Researcher: The binder covers a patch of strands and neighbouring loops on a DUF3757 domain-containing protein from Xanthomonas.

The target sequence is MHSVRIAKSKSVEGDTYTTSPTSNGNPWIGVNPPEANDVEPRDLNFTSVSIVNDQHLIACDYAGPGLSGLRMSLKLKKTAQPVGASWVQDPNLSNVLTCTDKDRKRCAFKL

The starting minibinder, 67 residues long, is MRRALEAMMAEARRNGGRVGTLPLFTEAELREILELARQTFARSKDPDEKRAAKLVFIDIAEYLRNL

Co-folded model of the target and the binder:
């Protein structure tokens, strides 16, 4: 995510951050409230990945100081498969798998 | 829909930012709650409330975008 160009646009629905389309044709998209401070994605740190089975979605969370975080999500054609032992079932959300690790290599997945 | 927002903010705090009850609401209800979350984020002076409202906003926007 740090090396990918991210376009930002403002709308009444929020501040939208969009990458170029991935190989499946869909971009990564994140939306913050319009009143949120501008986010510099290169200044944020990866914190977790979530696979949301019901929506065929994968989401990456990034954190920064204060309220400057960003979630980038990607719509998939089919459910992503988690790779590695760091993935866990969300304790409260049966349709969500989560991987929390500062080293994003431990939160790999197959499309 | 104010009570629903408050419940969603509590849920988001517990679950690290995800609300599991979104499918129980219609799209119109979710858009109403989305606006309330935006207002709460913009107007609140409590950092914890602002964070919870932001999480709900992000989650609803993601859900609606991916229906």
């Amino acid at each position: 995510m740090h090396s990918v160009r991210i376009a930002k646009s403002k709308s009444v629905e929020g501040d939208t951050y969009t990458t170029s389309p991935t190989s499946n044709g869909n971009p990564w998209i994140g939306v913050n409230p319009p009143e949120a401070n501008d986010v510099e994605p290169r200044d944020l740190n990866f914190t977790s990945v979530s696979i949301v089975n019901d929506q065929h979605l994968i989401a990456c969370d990034y954190a920064g100081p204060g309220l400057s975080g960003l979630r980038m999500s990607l719509k998939l054609k089919k459910t992503a498969q988690p790779v590695g032992a760091s993935w866990v079932q969300d304790p409260n959300l049966s349709n969500v798998l989560t991987c929390t690790d500062k080293d994003r290599k431990r939160c790999a997945f197959k499309l | 829909m104010r009570r629903a927002l408050e419940a969603m903010m509590a849920e988001a705090r517990r679950n690290g930012g995800r609300v599991g009850t979104l499918p129980l609401f219609t799209e119109a209800e979710l858009r109403e709650i989305l606006e309330l979350a935006r207002q709460t984020f913009a107007r609140s002076k409590d950092p914890d409330e602002k964070r919870a409202a932001k999480l709900v906003f992000i989650d609803i926007a993601e859900y609606l975008r991916n229906l």

How do they meet?

Modeller: The binder's third helix lies across the strands, while its second meets the target loop around P34 and E35. All structures here, and all judgements of whether binding rises, falls or holds, are computed rather than measured.

Researcher: Is V19I predicted to strengthen or weaken binding?

Modeller: Neither; predicted binding stays about the same. This binder loop position makes no lasting target contact with either side chain. The starting design remains the running best.

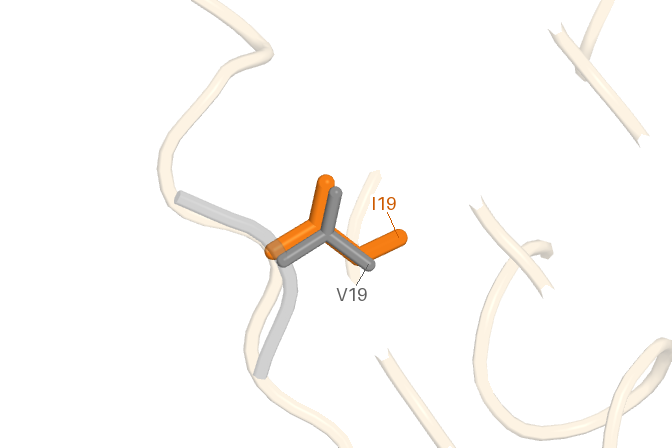
V19I, with no target residue near enough to draw; close-ups show old side chains gray, new ones orange and target residues blue. Dashes in these pictures mark polar contacts in a single prediction; the text counts only contacts that most of the models share.

Researcher: Does N15T+N66M hurt binding?

Modeller: No, it is predicted to help. In the first helix, T15 rests against target N92 instead of hydrogen bonding to it. In the third, M66 gives up a backbone hydrogen bond to target K75 but lies against both that residue and target L57. Methionine plausibly suits these greasy side-chain surfaces, though this candidate cannot divide the credit. Both mutations are kept.

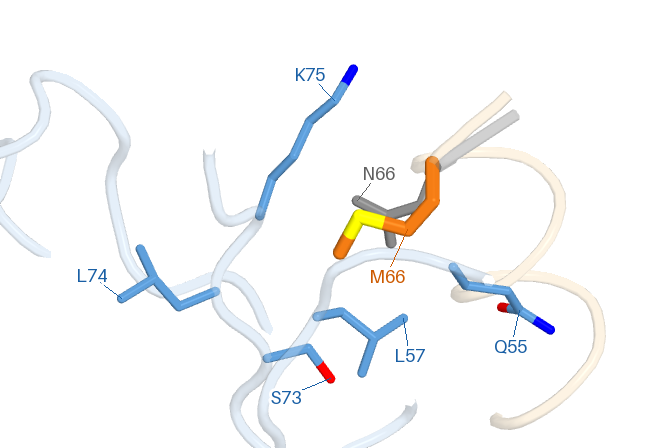
N66M with target Q55, L57, S73, L74 and K75.

Researcher: Would D59N outcompete the running best?

Modeller: Yes, it is predicted to, and it is carried forward. The third helix trades a salt bridge with target R71 for a hydrogen bond. Binder E62 already pairs with that arginine, so a neutral partner may be cheaper to bury than a second acid. Binder T15 also gains contact with target L93.

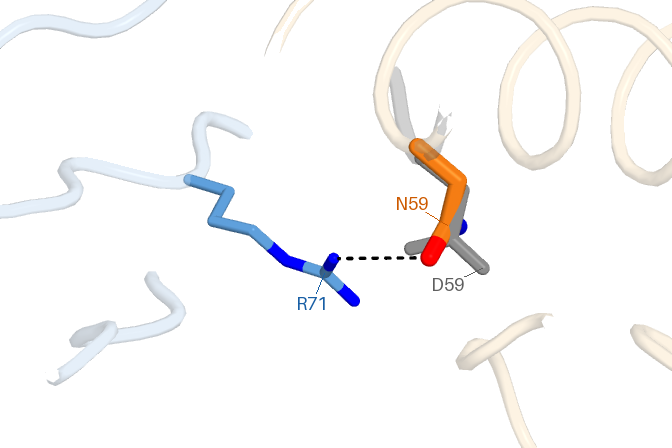
D59N with target R71.

Researcher: Is binding preserved with R38D?

Modeller: No, predicted binding is reduced. In the second helix, arginine forms a salt bridge with target E35; aspartate touches only target P34. Binder F41 and A42 lose E35 too, suggesting that the new acid repels it.

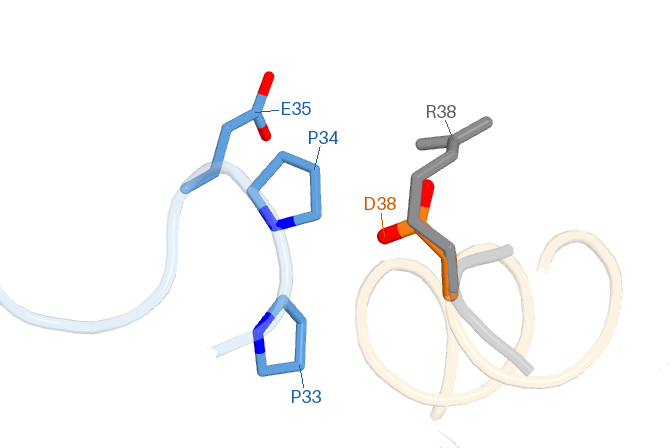
R38D with target P33, P34 and E35.

Researcher: Verdict on A61K?

Modeller: Beneficial in the predictions, so it joins the running best. Alanine, in the third helix, touches only target V31. Lysine keeps that contact and reaches target E13, making a salt bridge and a hydrogen bond to its backbone. Its hydrocarbon stem and charged tip seem each to find a partner.

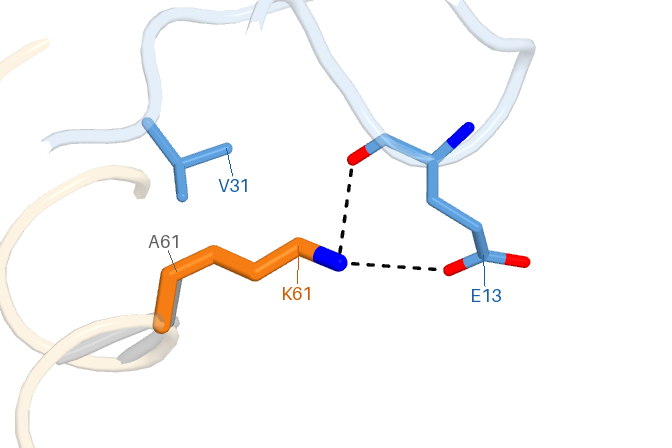
A61K with target E13 and V31.

Researcher: Does F57E+K61A strengthen or weaken predicted binding?

Modeller: It weakens it greatly, and no reliable bound arrangement emerges. The pair removes the lysine that reaches target E13 and the third-helix ring covering target V31 through P34. Earlier designs dock with A61, so putting a charge on that largely nonpolar patch probably adds to the damage.

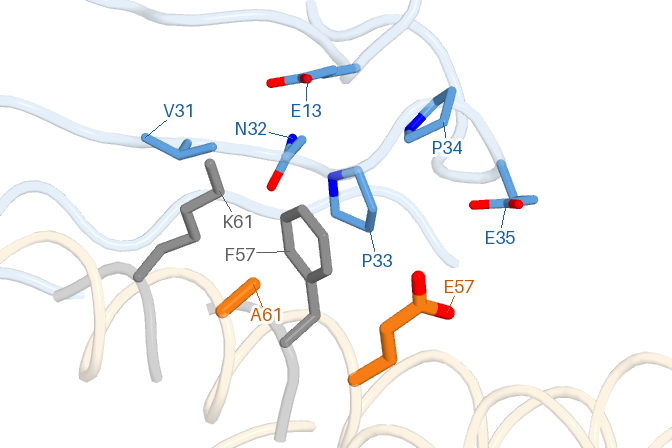
F57E+K61A with target E13 and V31 through E35.

Researcher: Does K50E hurt?

Modeller: No, predicted binding is essentially unchanged. Both side chains lean on target L67 from the third helix, so charge appears to matter little here. The running best keeps K50.

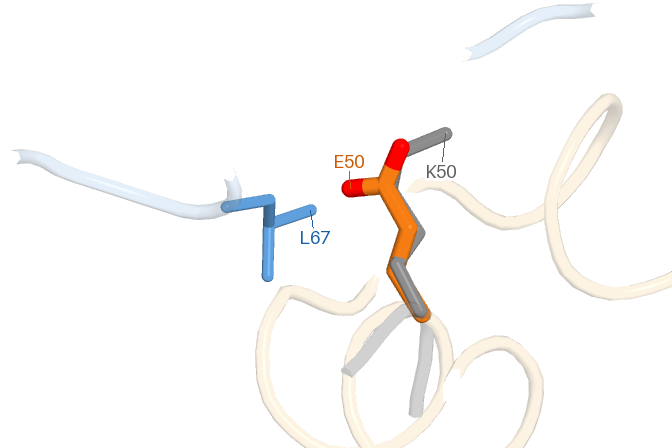
K50E with target L67.

Researcher: Would M66N outcompete the running best?

Modeller: No, it is predicted to lose by a wide margin. Asparagine still touches target L57 and K75 and regains the backbone hydrogen bond, while binder T15 loses target L93. This lone reversal shows that M66 matters in this design, probably because a longer, nonpolar side chain covers the patch better.

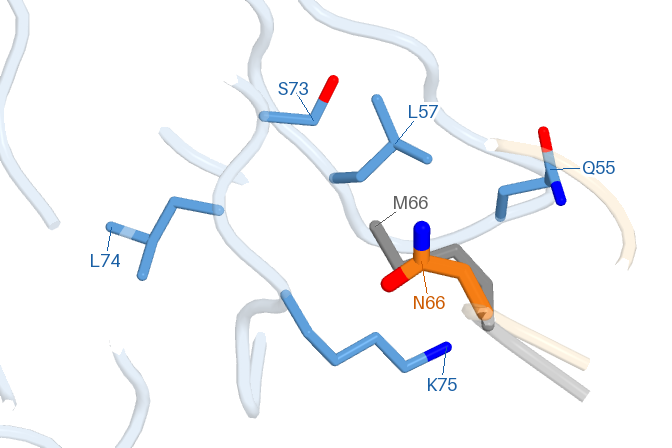
M66N with target Q55, L57, S73, L74 and K75.

Researcher: Is binding preserved with R18E+E62R?

Modeller: No, predicted binding falls sharply. The binder's charges swap around target R71: loop residue E18 gains a salt bridge, while R62 replaces the third helix's salt bridge with a like charge. Binder N59 also loses its hydrogen bond to R71. The new pairing seems a poor substitute, but neither mutation can be blamed alone.

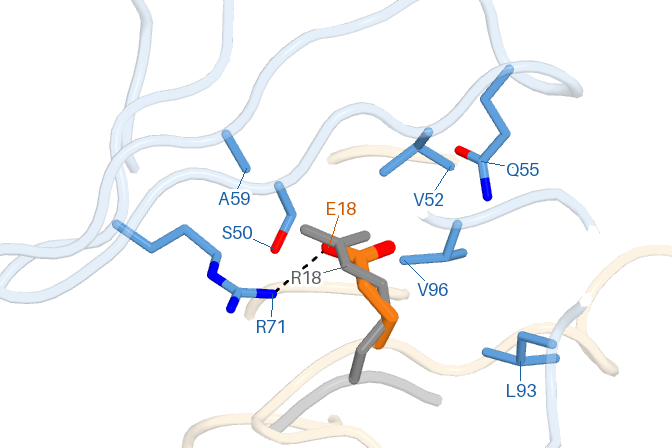
R18E with target residues including V52, R71 and L93.

Researcher: Verdict on R18E+F57L?

Modeller: Strongly detrimental in the predictions, with no trustworthy placement of the binder. Binder R18 normally lies against target V52 and L93, and leucine may cover the target's V31 to P34 stretch less well than phenylalanine. Their separate effects are unresolved.

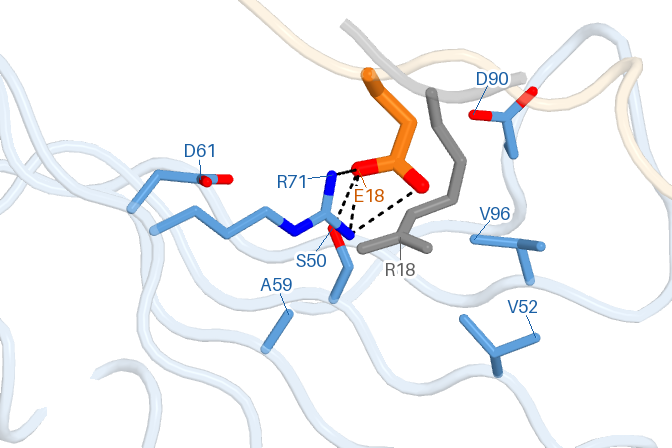
R18E with target residues including V52, R71 and V96.

Researcher: Is E62Y predicted to strengthen or weaken binding?

Modeller: To weaken it greatly. Tyrosine keeps contact with target L57 and hydrogen bonds to the backbone of target Q55, but forfeits glutamate's salt bridge to target R71 and hydrogen bond to target S73. A bulky neutral ring apparently cannot replace those links.

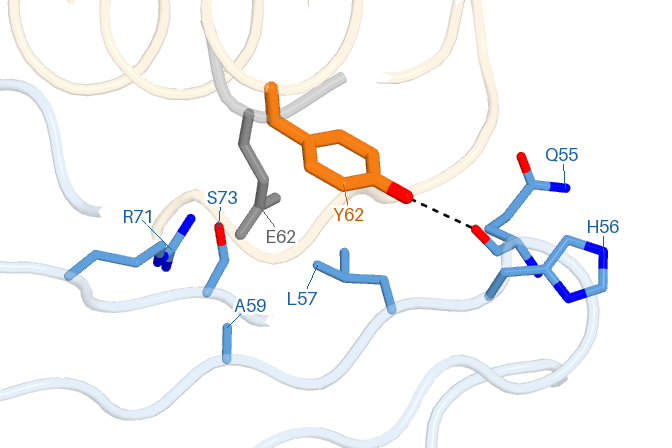
E62Y with target residues including Q55, L57, R71 and S73.

Researcher: Does K61F hurt binding?

Modeller: Yes, the predicted loss is large. Phenylalanine keeps target V31 but loses both bonds to target E13. Binder F57 also comes off target P34, so the new ring may disturb its neighbour as well.

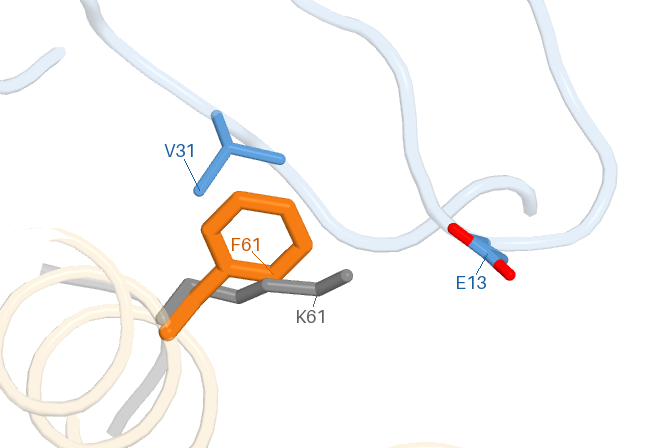
K61F with target E13 and V31.

Researcher: Would E62D outcompete the running best?

Modeller: No, it is predicted to lose. Aspartate retains the hydrogen bond to target S73 but no longer meets target L57 or R71, and binder N59 loses R71 too. The charge is the same, so reach seems to matter.

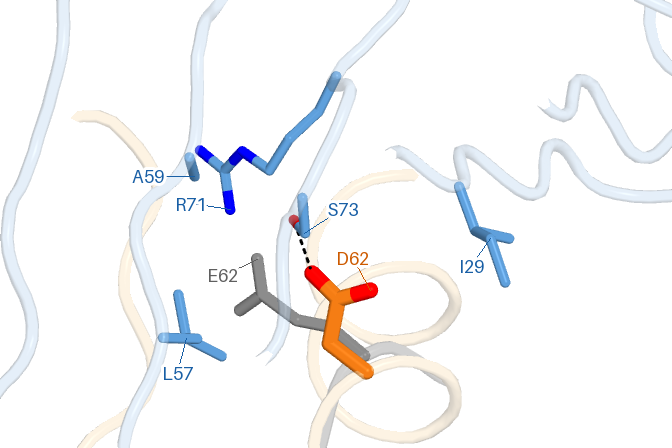
E62D with target residues including L57, R71 and S73.

Researcher: Is binding preserved with R51H?

Modeller: Yes, essentially preserved in the predictions. Histidine rests on target L67 as arginine does, suggesting another tolerant third-helix position. The running best keeps R51.

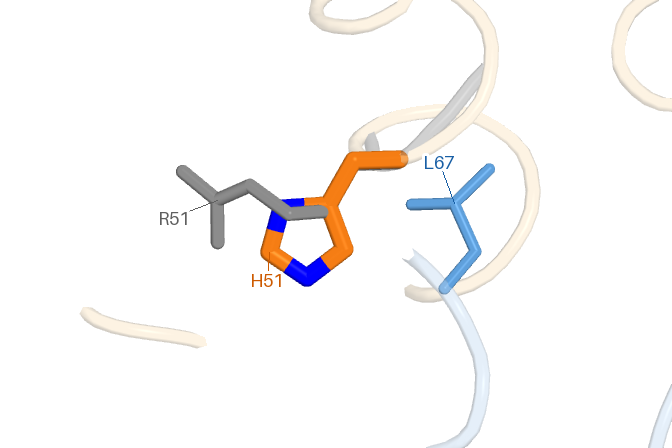
R51H with target L67.

Researcher: Verdict on A42V?

Modeller: Predicted to be detrimental. Both residues touch target E35 from the second helix, so the contacts do not explain it. Branched valine may fit less comfortably or favor the helix less.

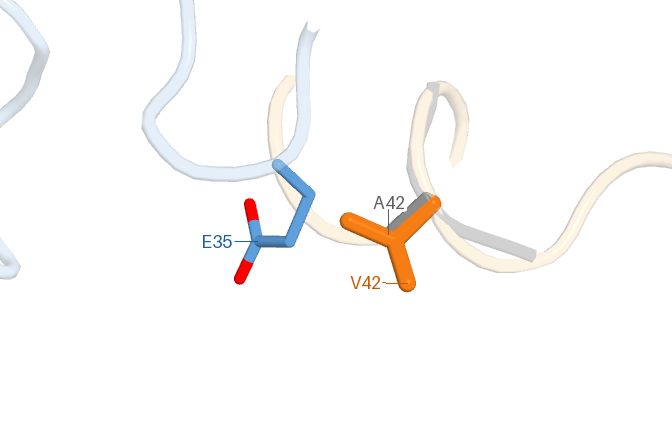
A42V with target E35.

Researcher: Does E32Q+M66N strengthen or weaken predicted binding?

Modeller: It weakens it greatly. Binder position 32, in the second helix, holds no persistent target contact either way. Asparagine again replaces methionine against target L57 and K75, and that mutation alone causes a large drop, so little can be said about E32Q.

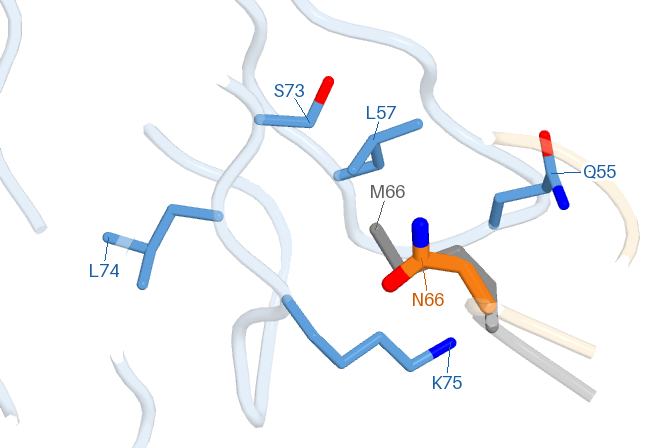
M66N with target Q55, L57, S73, L74 and K75.

Researcher: Does I58M hurt?

Modeller: Yes, it lowers predicted binding. Methionine still lies against target R71 from the third helix, but binder N59 and E62 both lose their bonds to that arginine. Isoleucine may hold it where those partners can reach it.

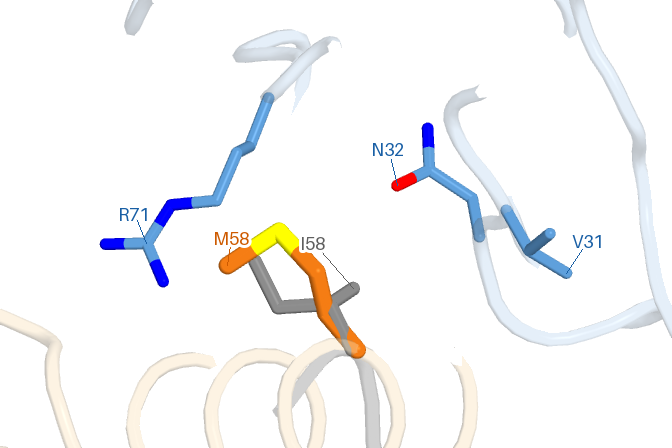
I58M with target V31, N32 and R71.

Researcher: Would L55A+M66N outcompete the running best?

Modeller: No, it is expected to lose heavily. Binder position 55, in the third helix, stays off the target before and after. N66 again takes methionine's place at target L57 and K75, while binder T15 loses target L93 and binder R18 loses target V52. M66N could account for the drop, leaving the effect of L55A unclear.

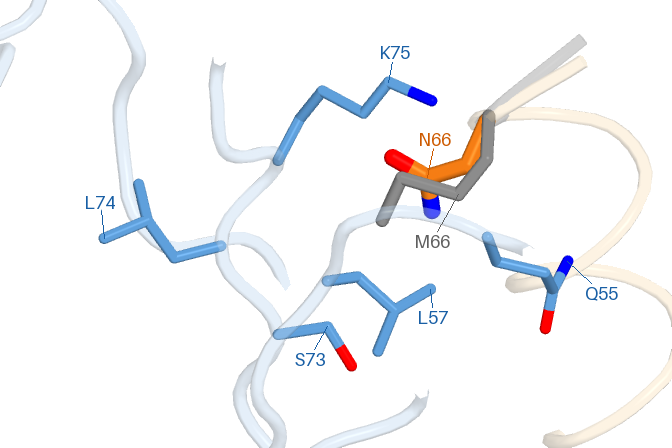
M66N with target Q55, L57, S73, L74 and K75.

Researcher: Which design is best overall?

Modeller: The one carrying N15T+D59N+A61K+N66M, which has a confidently modelled interface and is predicted to bind far better than the start.

Its sequence is MRRALEAMMAEARRTGGRVGTLPLFTEAELREILELARQTFARSKDPDEKRAAKLVFINIKEYLRML

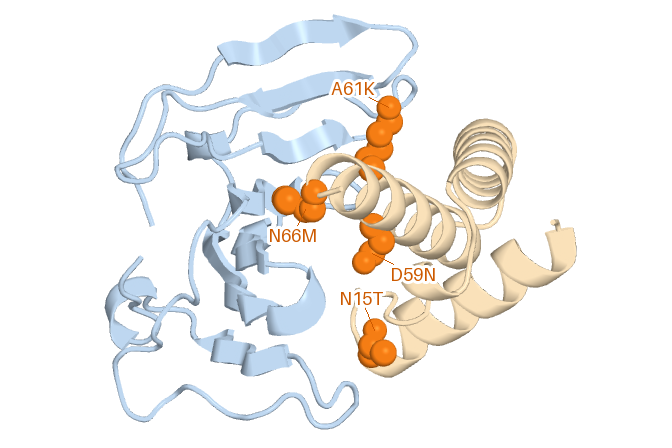
The final complex, with the target pale blue, the binder pale orange and side chains that differ from the start as orange spheres.

Researcher: What does this target want from a binder?

Modeller: The predictions favor a third helix with methionine at 66 against target L57 and K75, and lysine at 61 reaching across target V31 to E13. Around target R71, they favor isoleucine at 58, neutral asparagine at 59 and the full length of glutamate at 62. The second helix does better with arginine at 38 and small alanine at 42 beside target E35. Binder T15, R18 and F57 are worth keeping, though each is changed only alongside another mutation. Binder positions 19, 50 and 51 tolerate the substitutions tried.

The predictions argue against an acid at 38, valine at 42, methionine at 58, aromatic rings at 61 or 62, a shorter acid at 62 and asparagine at 66.